# Side-chain requirements for an antibody Fv directed at Dehalobacter pyruvate kinase

The surface that the binder covers on Dehalobacter pyruvate kinase has two chemically distinct parts. A group of strands displays acidic and basic side chains close together, and an adjoining helical stretch mixes aliphatic side chains with charged ones. The binder is an antibody Fv whose heavy and light chains together span both parts.

The target sequence, which may be a single domain of the protein, is: MNGVIDRFEGSVAVVEFDGNNRKNINLTDLPAGIKEGDIVVFNDGKWQLDQNQTARLKAEIDILARDVFE

The starting design is: VH: QVQLVESGGGVVRPGRSLRLSCAASGFSFQGFIMNWVRQAPGKGLEWVAYINALFDSKNYRDSVKGRFTISRDDSKNTLYLQMNSLRTEDTAVYYCARFIDFFRIKRIGGLVSNVWGLGTTVTVSS VL: DIVMTQSPLSLSVTPGEPASISCRSSQSLVDSEGNNFLDWYLQKPGHSPQLLIYLGSKRASGVPDRFSGSGSGTEYTLKISRVEAEDVGVYYCMQTLQAPYTFGQGTKLEIK

Structure prediction before any mutation:
Amino acid sequence: MNGVIDRFEGSVAVVEFDGNNRKNINLTDLPAGIKEGDIVVFNDGKWQLDQNQTARLKAEIDILARDVFE
Amino acid sequence: QVQLVESGGGVVRPGRSLRLSCAASGFSFQGFIMNWVRQAPGKGLEWVAYINALFDSKNYRDSVKGRFTISRDDSKNTLYLQMNSLRTEDTAVYYCARFIDFFRIKRIGGLVSNVWGLGTTVTVSS
Amino acid sequence: DIVMTQSPLSLSVTPGEPASISCRSSQSLVDSEGNNFLDWYLQKPGHSPQLLIYLGSKRASGVPDRFSGSGSGTEYTLKISRVEAEDVGVYYCMQTLQAPYTFGQGTKLEIK
């Protein structure tokens, strides 16, 4: 199950999933150093940072930002 | 520059199979929601399926569920639609399309454009 | 499934005059954060569809400002302030709030 960190609200992160679903996940349940825009995956009972997908999303956002400002 | 090209359409009898391909160029394919949309002759647009690489998910309209499989090959930047057990009501022009991803719009807050292919024709007749 | 209903299904417009197309959904297209998941497309004769309006009211890149979208919840409107010959085609609303994504029946616009 993949999710994207949308924002932080106190002790939770608001995480977006497919289908416009949002859930609050306690920061204690998330990897240390998690940031907005990071992609997390639930494997073996814990949340892990997906570094590859996070990097791909950031690259795609950079491409879209260039198109907007052109 | 940004382009989608469909292929693999044809004329087949009911019960047979076809595989459609959609080659993407000019954008990073793997981070978008990719869709198949069809249009029967003289009819309106009908969404068929999506694949969302960001959330590792697929969805289908009920009438094709279990018969059609959407997939992608990121190394070839190509989207597929495997169509099994074809019926006459599957006769249509099939488009692949990149839809607006709300999450990306929210992050960059900018104007976006669509990308649709020119379509490939599937005719299912006896 | 969310049913999308367009009206009118066809209209004939004198060049330079305004046009208005409405789209009604069987349930709200607004998410928990107030976003309207309603897009408008134009399909010109012999062409694939092209996006005009997304999220209810935002114009897609390259779309002239004579096109505007409005509405919320279950009722949405596409307006063309001054119709031009290049605007001929079939207009579709589509919801992307939830799968299966669904289109309206289409509105055929002709020049009189």

Residues are numbered sequentially along each chain, without an antibody numbering scheme. All structures are computed, and every statement about binding is a prediction drawn from a modeled interface, with nothing measured.

At the start, heavy Phe55 in CDR-H2 lies against the strands, while heavy Tyr50, Asn52 and Ser57 hydrogen-bond to target Asp18. Heavy Phe32 and Ile108 meet the helix at target Leu64, and light Asp31 and Glu33 pair with target Arg22. Each round mutates the running best, initially this design, and is judged against it.

## 1. Heavy F55N + heavy K106R

The binder bearing heavy F55N + heavy K106R is predicted to stick to the target worse than the running best. Before mutation, heavy Phe55 covers target Gly3, Val4, Glu16, Phe17 and Asp18, and heavy Lys106 forms a salt bridge with target Asp6. The variant cannot be placed reliably, so its contacts are unknown. A small amide is probably a poor substitute for the broad ring, although the two mutations are not separated.

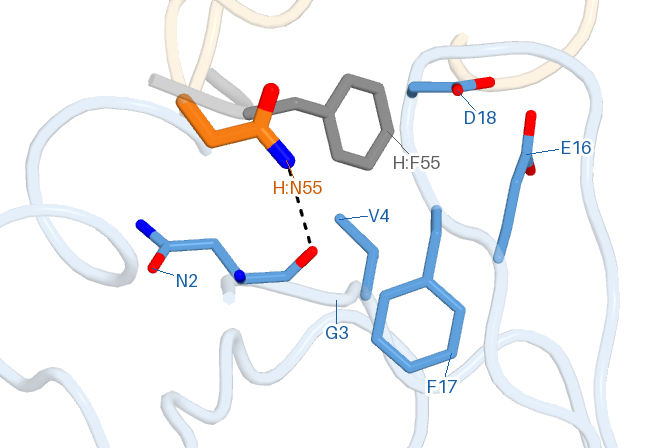
Heavy F55N beside target Val4, Glu16, Phe17 and Asp18, with the old side chain gray, the new one orange and target residues blue. In every panel, a dashed line is a polar contact in that particular model; some don't hold up in repeat predictions, and the text doesn't count them.

## 2. Heavy L111K + light E33D

With heavy L111K + light E33D, predicted affinity improves over the running best, and both mutations are carried forward. Heavy Leu111 only grazes target Val68, whereas lysine rests against it. Light Asp33 keeps the glutamate's salt bridges to target Arg7 and Arg22 and remains near the like-charged target Asp6. The gain may come from the added helix contact, from a shorter acid that is less costly to immobilize, or from both.

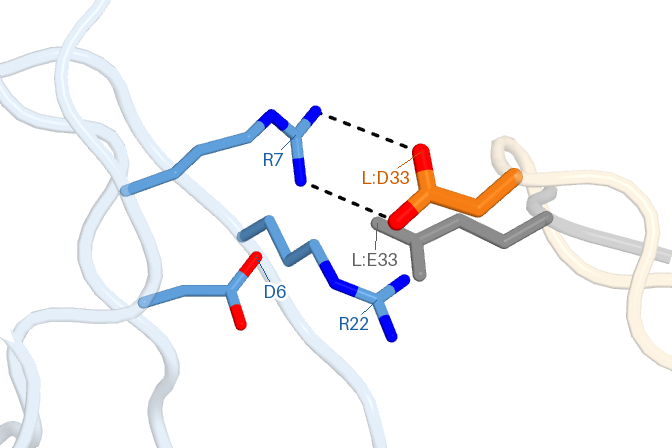
Light E33D with target Asp6, Arg7 and Arg22.

## 3. Heavy S57W + light D31S

Checked in silico, heavy S57W + light D31S looks like a large downgrade. In the running best, heavy Ser57 hydrogen-bonds to target Asp18 and light Asp31 pairs with target Arg22. No dependable pose emerges for the variant. Tryptophan plausibly crowds the polar site, while serine lacks the charge needed for the salt bridge.

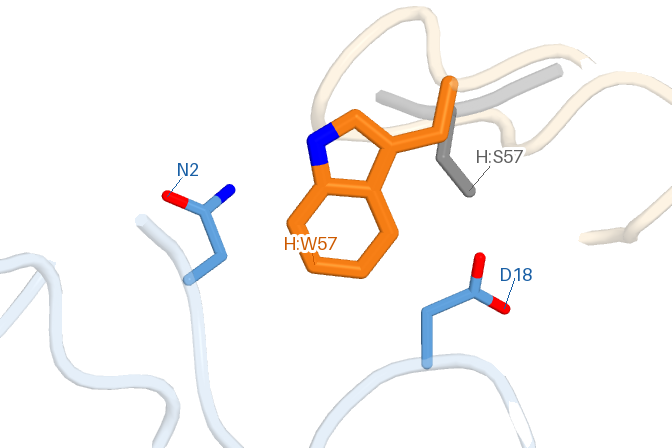
Heavy S57W near target Asn2 and Asp18, with the variant laid onto the earlier design's pose.

## 4. Heavy S57G + light N35F

The Fv carrying heavy S57G + light N35F is expected to bind far worse than the running best. Glycine removes the hydroxyl that engages target Asp18, and phenylalanine adds bulk where light Asn35 just reaches target Arg22. Either could be responsible, and the variant's placement is too uncertain to decide between them.

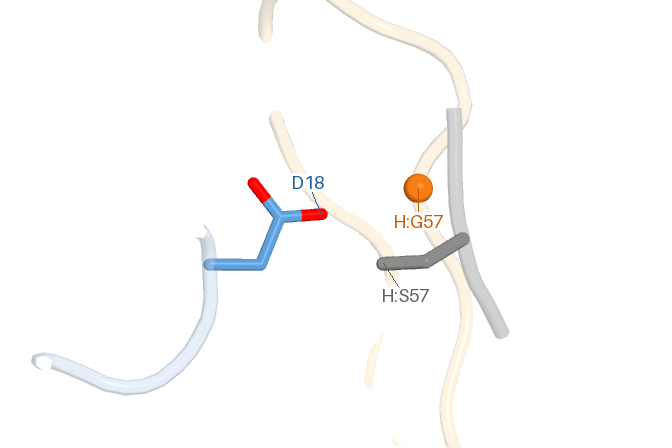
Heavy S57G beside target Asp18.

## 5. Heavy Q30L + heavy N59Y + heavy K111R

Computed affinity rises with heavy Q30L + heavy N59Y + heavy K111R, and this variant becomes the running best. Heavy Leu30 keeps the glutamine's contact with target Arg56 and adds target Leu57. Heavy Tyr59, like the asparagine, only skims target Asp18, and heavy Arg111 has less contact with target Val68 than lysine does.

Elsewhere, heavy Arg104 settles against target Ile61, and heavy Arg107 loses its hydrogen bond to the backbone of target Ile5. Additional helix packing may explain the gain, but no single mutation can be credited.

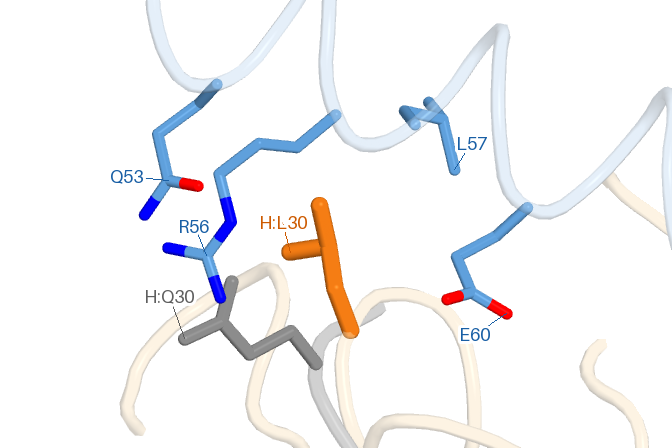
Heavy Q30L with target Gln53, Arg56, Leu57 and Glu60.

## 6. Light S32F + light F37P

In the model, light S32F + light F37P is a severe setback. Light Phe32 lies against target Val14 and Arg22, where serine hardly reaches the arginine, but light Pro37 gives up most of the ring's contact with target Asn20. Backbone hydrogen bonds from light Thr96 to target Asn20 and from heavy Leu54 to target Asn2 disappear, and heavy Arg107 switches its salt bridge from target Asp6 to Glu36. These changes suggest a wider disturbance that outweighs the new packing.

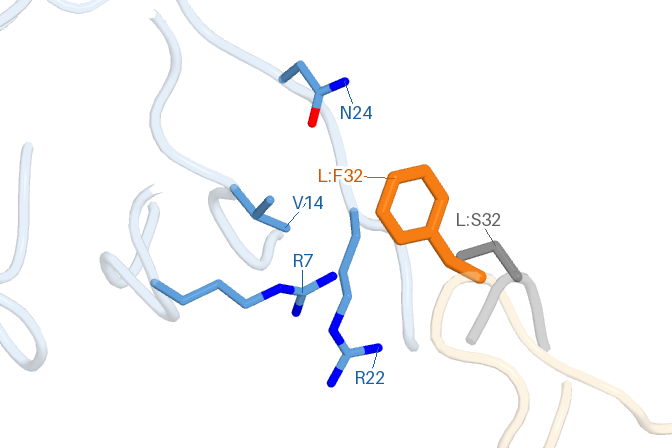
Light S32F among target Arg7, Val14, Arg22 and Asn24.

## 7. Heavy R104P

The binder bearing heavy R104P is predicted to hold the target less well than the running best. Proline retains the contact with target Ile61 and adds target Leu57, while heavy Phe32 gains target Glu60 and light Ser32 hydrogen-bonds to target Arg22. These contacts do not explain the decline. One possibility is that proline constrains the CDR-H3 backbone unfavorably.

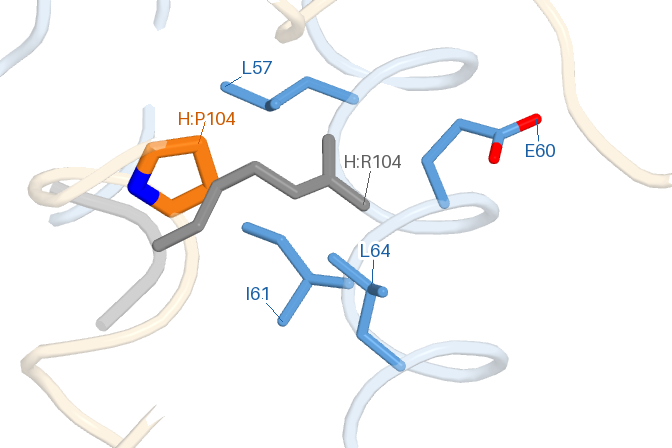
Heavy R104P facing target Leu57, Glu60, Ile61 and Leu64.

## 8. Heavy F55M + light D31Q

With heavy F55M + light D31Q, predicted affinity falls far below that of the running best. The mutations remove both the ring lying across the target strands and a charge paired with target Arg22. The resulting pose is unreliable, but flexible methionine may fail to reproduce a flat aromatic surface, and neutral glutamine cannot form a salt bridge.

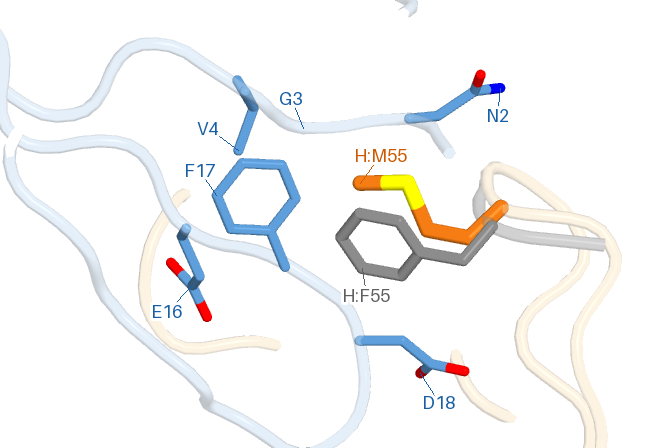
Heavy F55M over target Gly3, Val4, Glu16, Phe17 and Asp18.

## 9. Heavy R104V

Evaluated computationally, heavy R104V looks like an upgrade, and it joins the running best. Valine touches target Ile61, as arginine does. Around it, heavy Phe32 gains target Arg56, Leu57 and Glu60, while heavy Leu30 leaves the helix and heavy Ser28 loses its hydrogen bond to target Glu60.

Because the mutation is made alone, the gain belongs to it. Read alongside round 7, it suggests that a compact nonpolar side chain suits this aliphatic patch, provided it avoids proline's backbone restrictions.

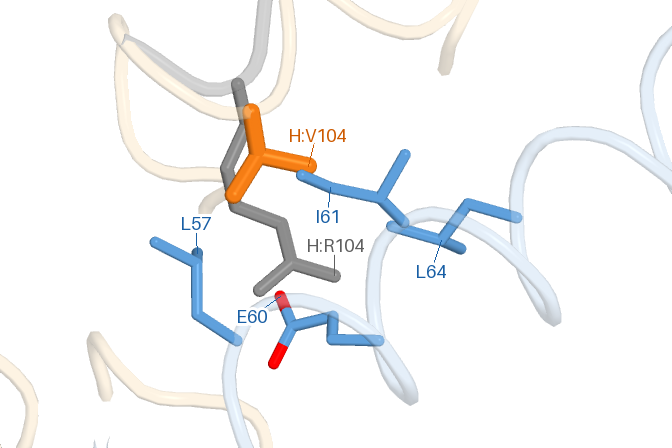
Heavy R104V facing target Leu57, Glu60, Ile61 and Leu64.

## 10. Heavy F55A + heavy D56L + light D31E

The Fv with heavy F55A + heavy D56L + light D31E is expected to bind much more weakly than the running best. Heavy Ala55 retains none of the ring's stable contacts, and heavy Leu56 loses the aspartate's marginal contact with target Asn2. Light Glu31 keeps the bridge to target Arg22 and adds target Arg7, but approaches the acidic target Asp6. The whole pose also shifts. Loss of the ring is a likely contributor, though it is not isolated.

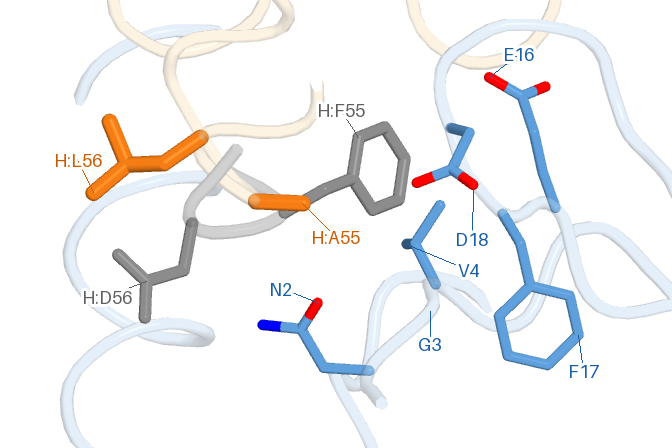
Heavy F55A + heavy D56L near target Asn2, Val4, Glu16, Phe17 and Asp18.

## 11. Heavy K106R + light F37Y

Predicted affinity is roughly retained with heavy K106R + light F37Y, and the running best stays unchanged. Heavy Lys106 bridges target Asp6 and Glu16, whereas arginine keeps only the latter; both sit near target Arg22. Light Tyr37 rests on target Asn20 as phenylalanine does. Conserving the charge and the ring appears sufficient here, although opposing effects could be canceling.

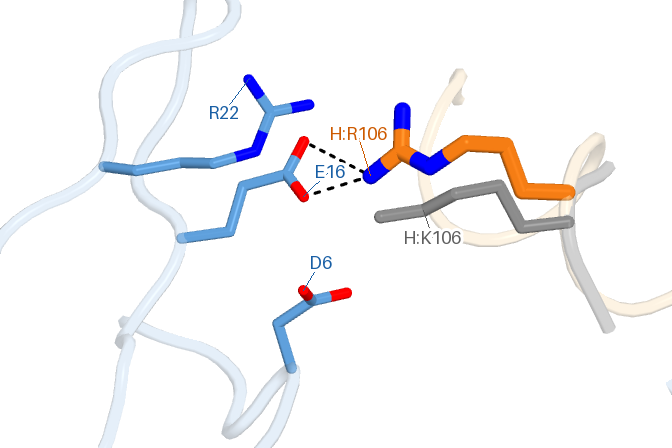
Heavy K106R with target Asp6, Glu16 and Arg22.

## 12. Heavy F32T + heavy S57T + light F37Y

In silico, heavy F32T + heavy S57T + light F37Y comes out as a downgrade. Heavy Thr32 loses the ring's contacts with target Arg56, Leu57 and Glu60, although heavy Ser28 and Leu30 return to those residues. Heavy Thr57 preserves the hydrogen bond to target Asp18, and light Tyr37 adds one to target Asn20. The missing ring on the helix is a plausible cause, but heavy Thr57 may also carry a cost.

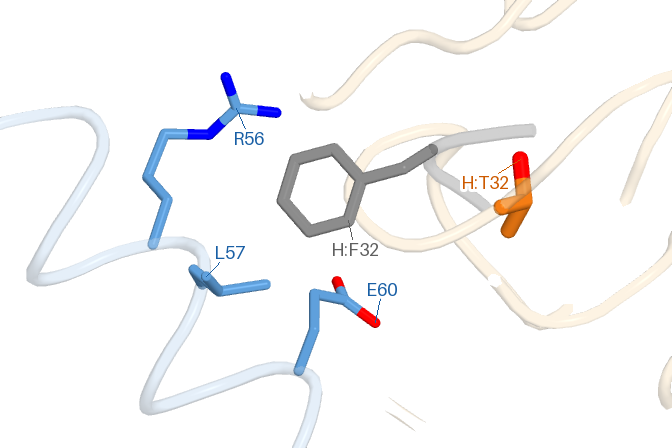
Heavy F32T beside target Arg56, Leu57 and Glu60.

## 13. Heavy F29S + light F37Y + light L97F

The binder bearing heavy F29S + light F37Y + light L97F is predicted to stick less well than the running best. Heavy Ser29 gives up the phenylalanine's contact with target Ile63. Light Tyr37 still meets target Asn20, and light Phe97 keeps the backbone hydrogen bond to it, but light Ser32 no longer bonds to target Arg22. Since light F37Y appears tolerated in round 11, suspicion falls on the other two mutations.

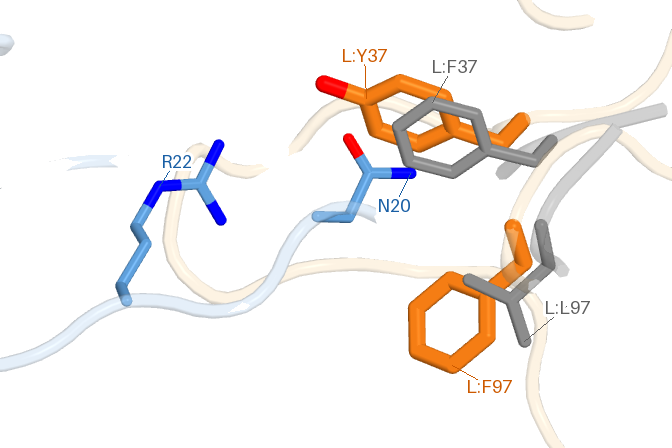
Light L97F + light F37Y with target Asn20 and Arg22.

## 14. Heavy L30Q + heavy R111K

With heavy L30Q + heavy R111K, computed affinity improves, and both mutations are kept. Heavy Leu30 has no lasting target contact at this stage, whereas glutamine lies against target Arg56 and Leu57. Heavy residue 111 only brushes target Val68 in either form. Heavy Ser28 regains its hydrogen bond to target Glu60, heavy Tyr50 closes against target Asp18, and heavy Phe32 exchanges target Arg56 and Leu57 for Leu64.

Both mutations reverse changes from round 5, leaving only heavy Tyr59 from that set. The preferred residues may therefore depend on their surroundings, which now include heavy Val104.

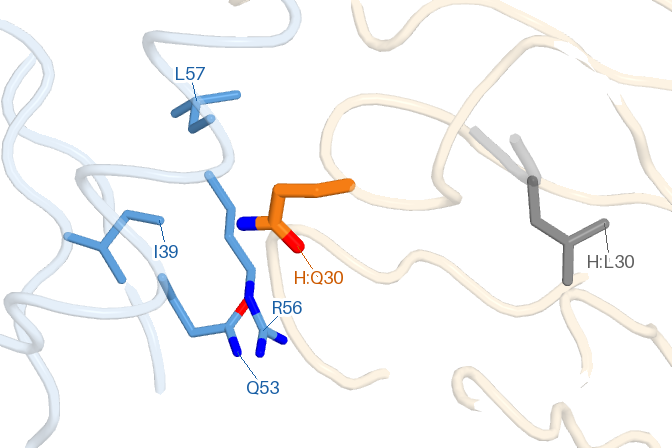
Heavy L30Q near target Ile39, Gln53, Arg56 and Leu57, with the old binder laid onto the new pose.

## 15. Heavy G31L

Checked in the model, heavy G31L looks like a major downgrade. Glycine scarcely reaches target Leu57, while leucine contacts target Leu57, Glu60, Ile61 and Leu64. However, heavy Gln30 loses target Arg56 and Leu57, and heavy Phe32 loses target Glu60. The added side chain seems to displace its neighbors, which suggests that glycine's small size or backbone freedom lets CDR-H1 fit the helix.

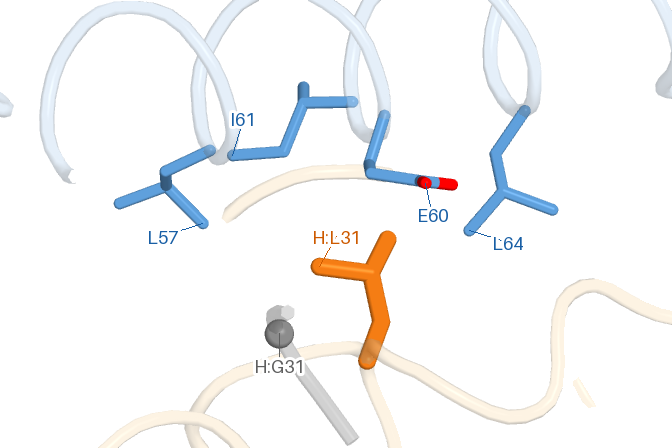
Heavy G31L against target Leu57, Glu60, Ile61 and Leu64.

## 16. Heavy S57T + heavy K106R

The Fv carrying heavy S57T + heavy K106R is expected to bind worse than the running best. Heavy Thr57 maintains the serine's contacts with target Asp18. Heavy Arg106 keeps the bridges to target Asp6 and Glu16, but now lies near target Arg7 as well as Arg22, and heavy Asp101 approaches target Glu16. Charge repulsion or threonine's extra methyl group may be responsible, though the largely conserved contacts leave the cause unclear.

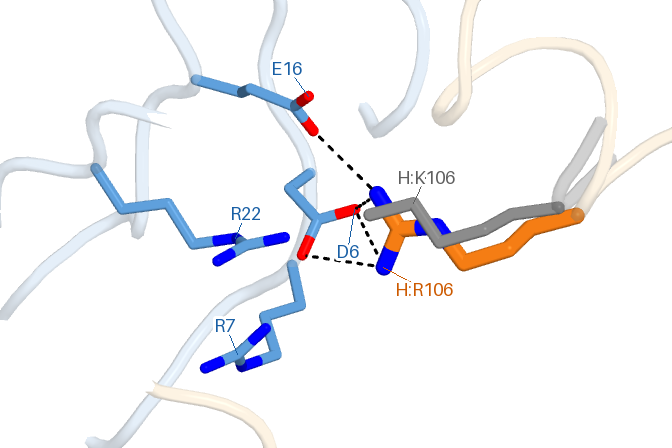
Heavy K106R among target Asp6, Arg7, Glu16 and Arg22.

## The best design and the preferences of the target

The overall best is the variant from round 14, which differs from the start by heavy N59Y + heavy R104V + heavy L111K + light E33D. It is predicted to bind far better than the starting design, and its interface is modeled with confidence.

Its sequence is: VH: QVQLVESGGGVVRPGRSLRLSCAASGFSFQGFIMNWVRQAPGKGLEWVAYINALFDSKYYRDSVKGRFTISRDDSKNTLYLQMNSLRTEDTAVYYCARFIDFFVIKRIGGKVSNVWGLGTTVTVSS VL: DIVMTQSPLSLSVTPGEPASISCRSSQSLVDSDGNNFLDWYLQKPGHSPQLLIYLGSKRASGVPDRFSGSGSGTEYTLKISRVEAEDVGVYYCMQTLQAPYTFGQGTKLEIK

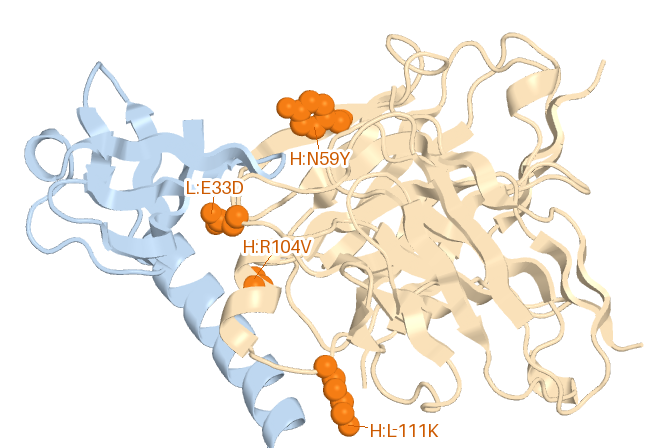
The whole final complex, with the target pale blue, the binder pale orange and side chains that differ from the start as orange spheres.

On the strands, the predictions favor an aromatic ring at heavy position 55 and hydrogen bonds from heavy Tyr50, Asn52 and Ser57 to target Asp18. Every variant replacing heavy Phe55 or Ser57 fares worse, although each also carries another mutation. The favored charges are complementary: heavy Lys106 and Arg107 face target Asp6, the lysine also reaches target Glu16, and short acids at light positions 31 and 33 engage target Arg22, the latter also Arg7. At light position 37, either phenylalanine or tyrosine appears to suit target Asn20.

On the helix, the predictions favor valine at heavy position 104 and glycine at heavy position 31, the two preferences supported by single mutations. Heavy Gln30, Phe32, Leu54, Phe103 and Ile108 supply the surrounding packing. The predictions argue against proline at the loop positions tested, bulk at heavy position 31, and the removal of contacting rings or paired charges, even where a variant gains other contacts in exchange.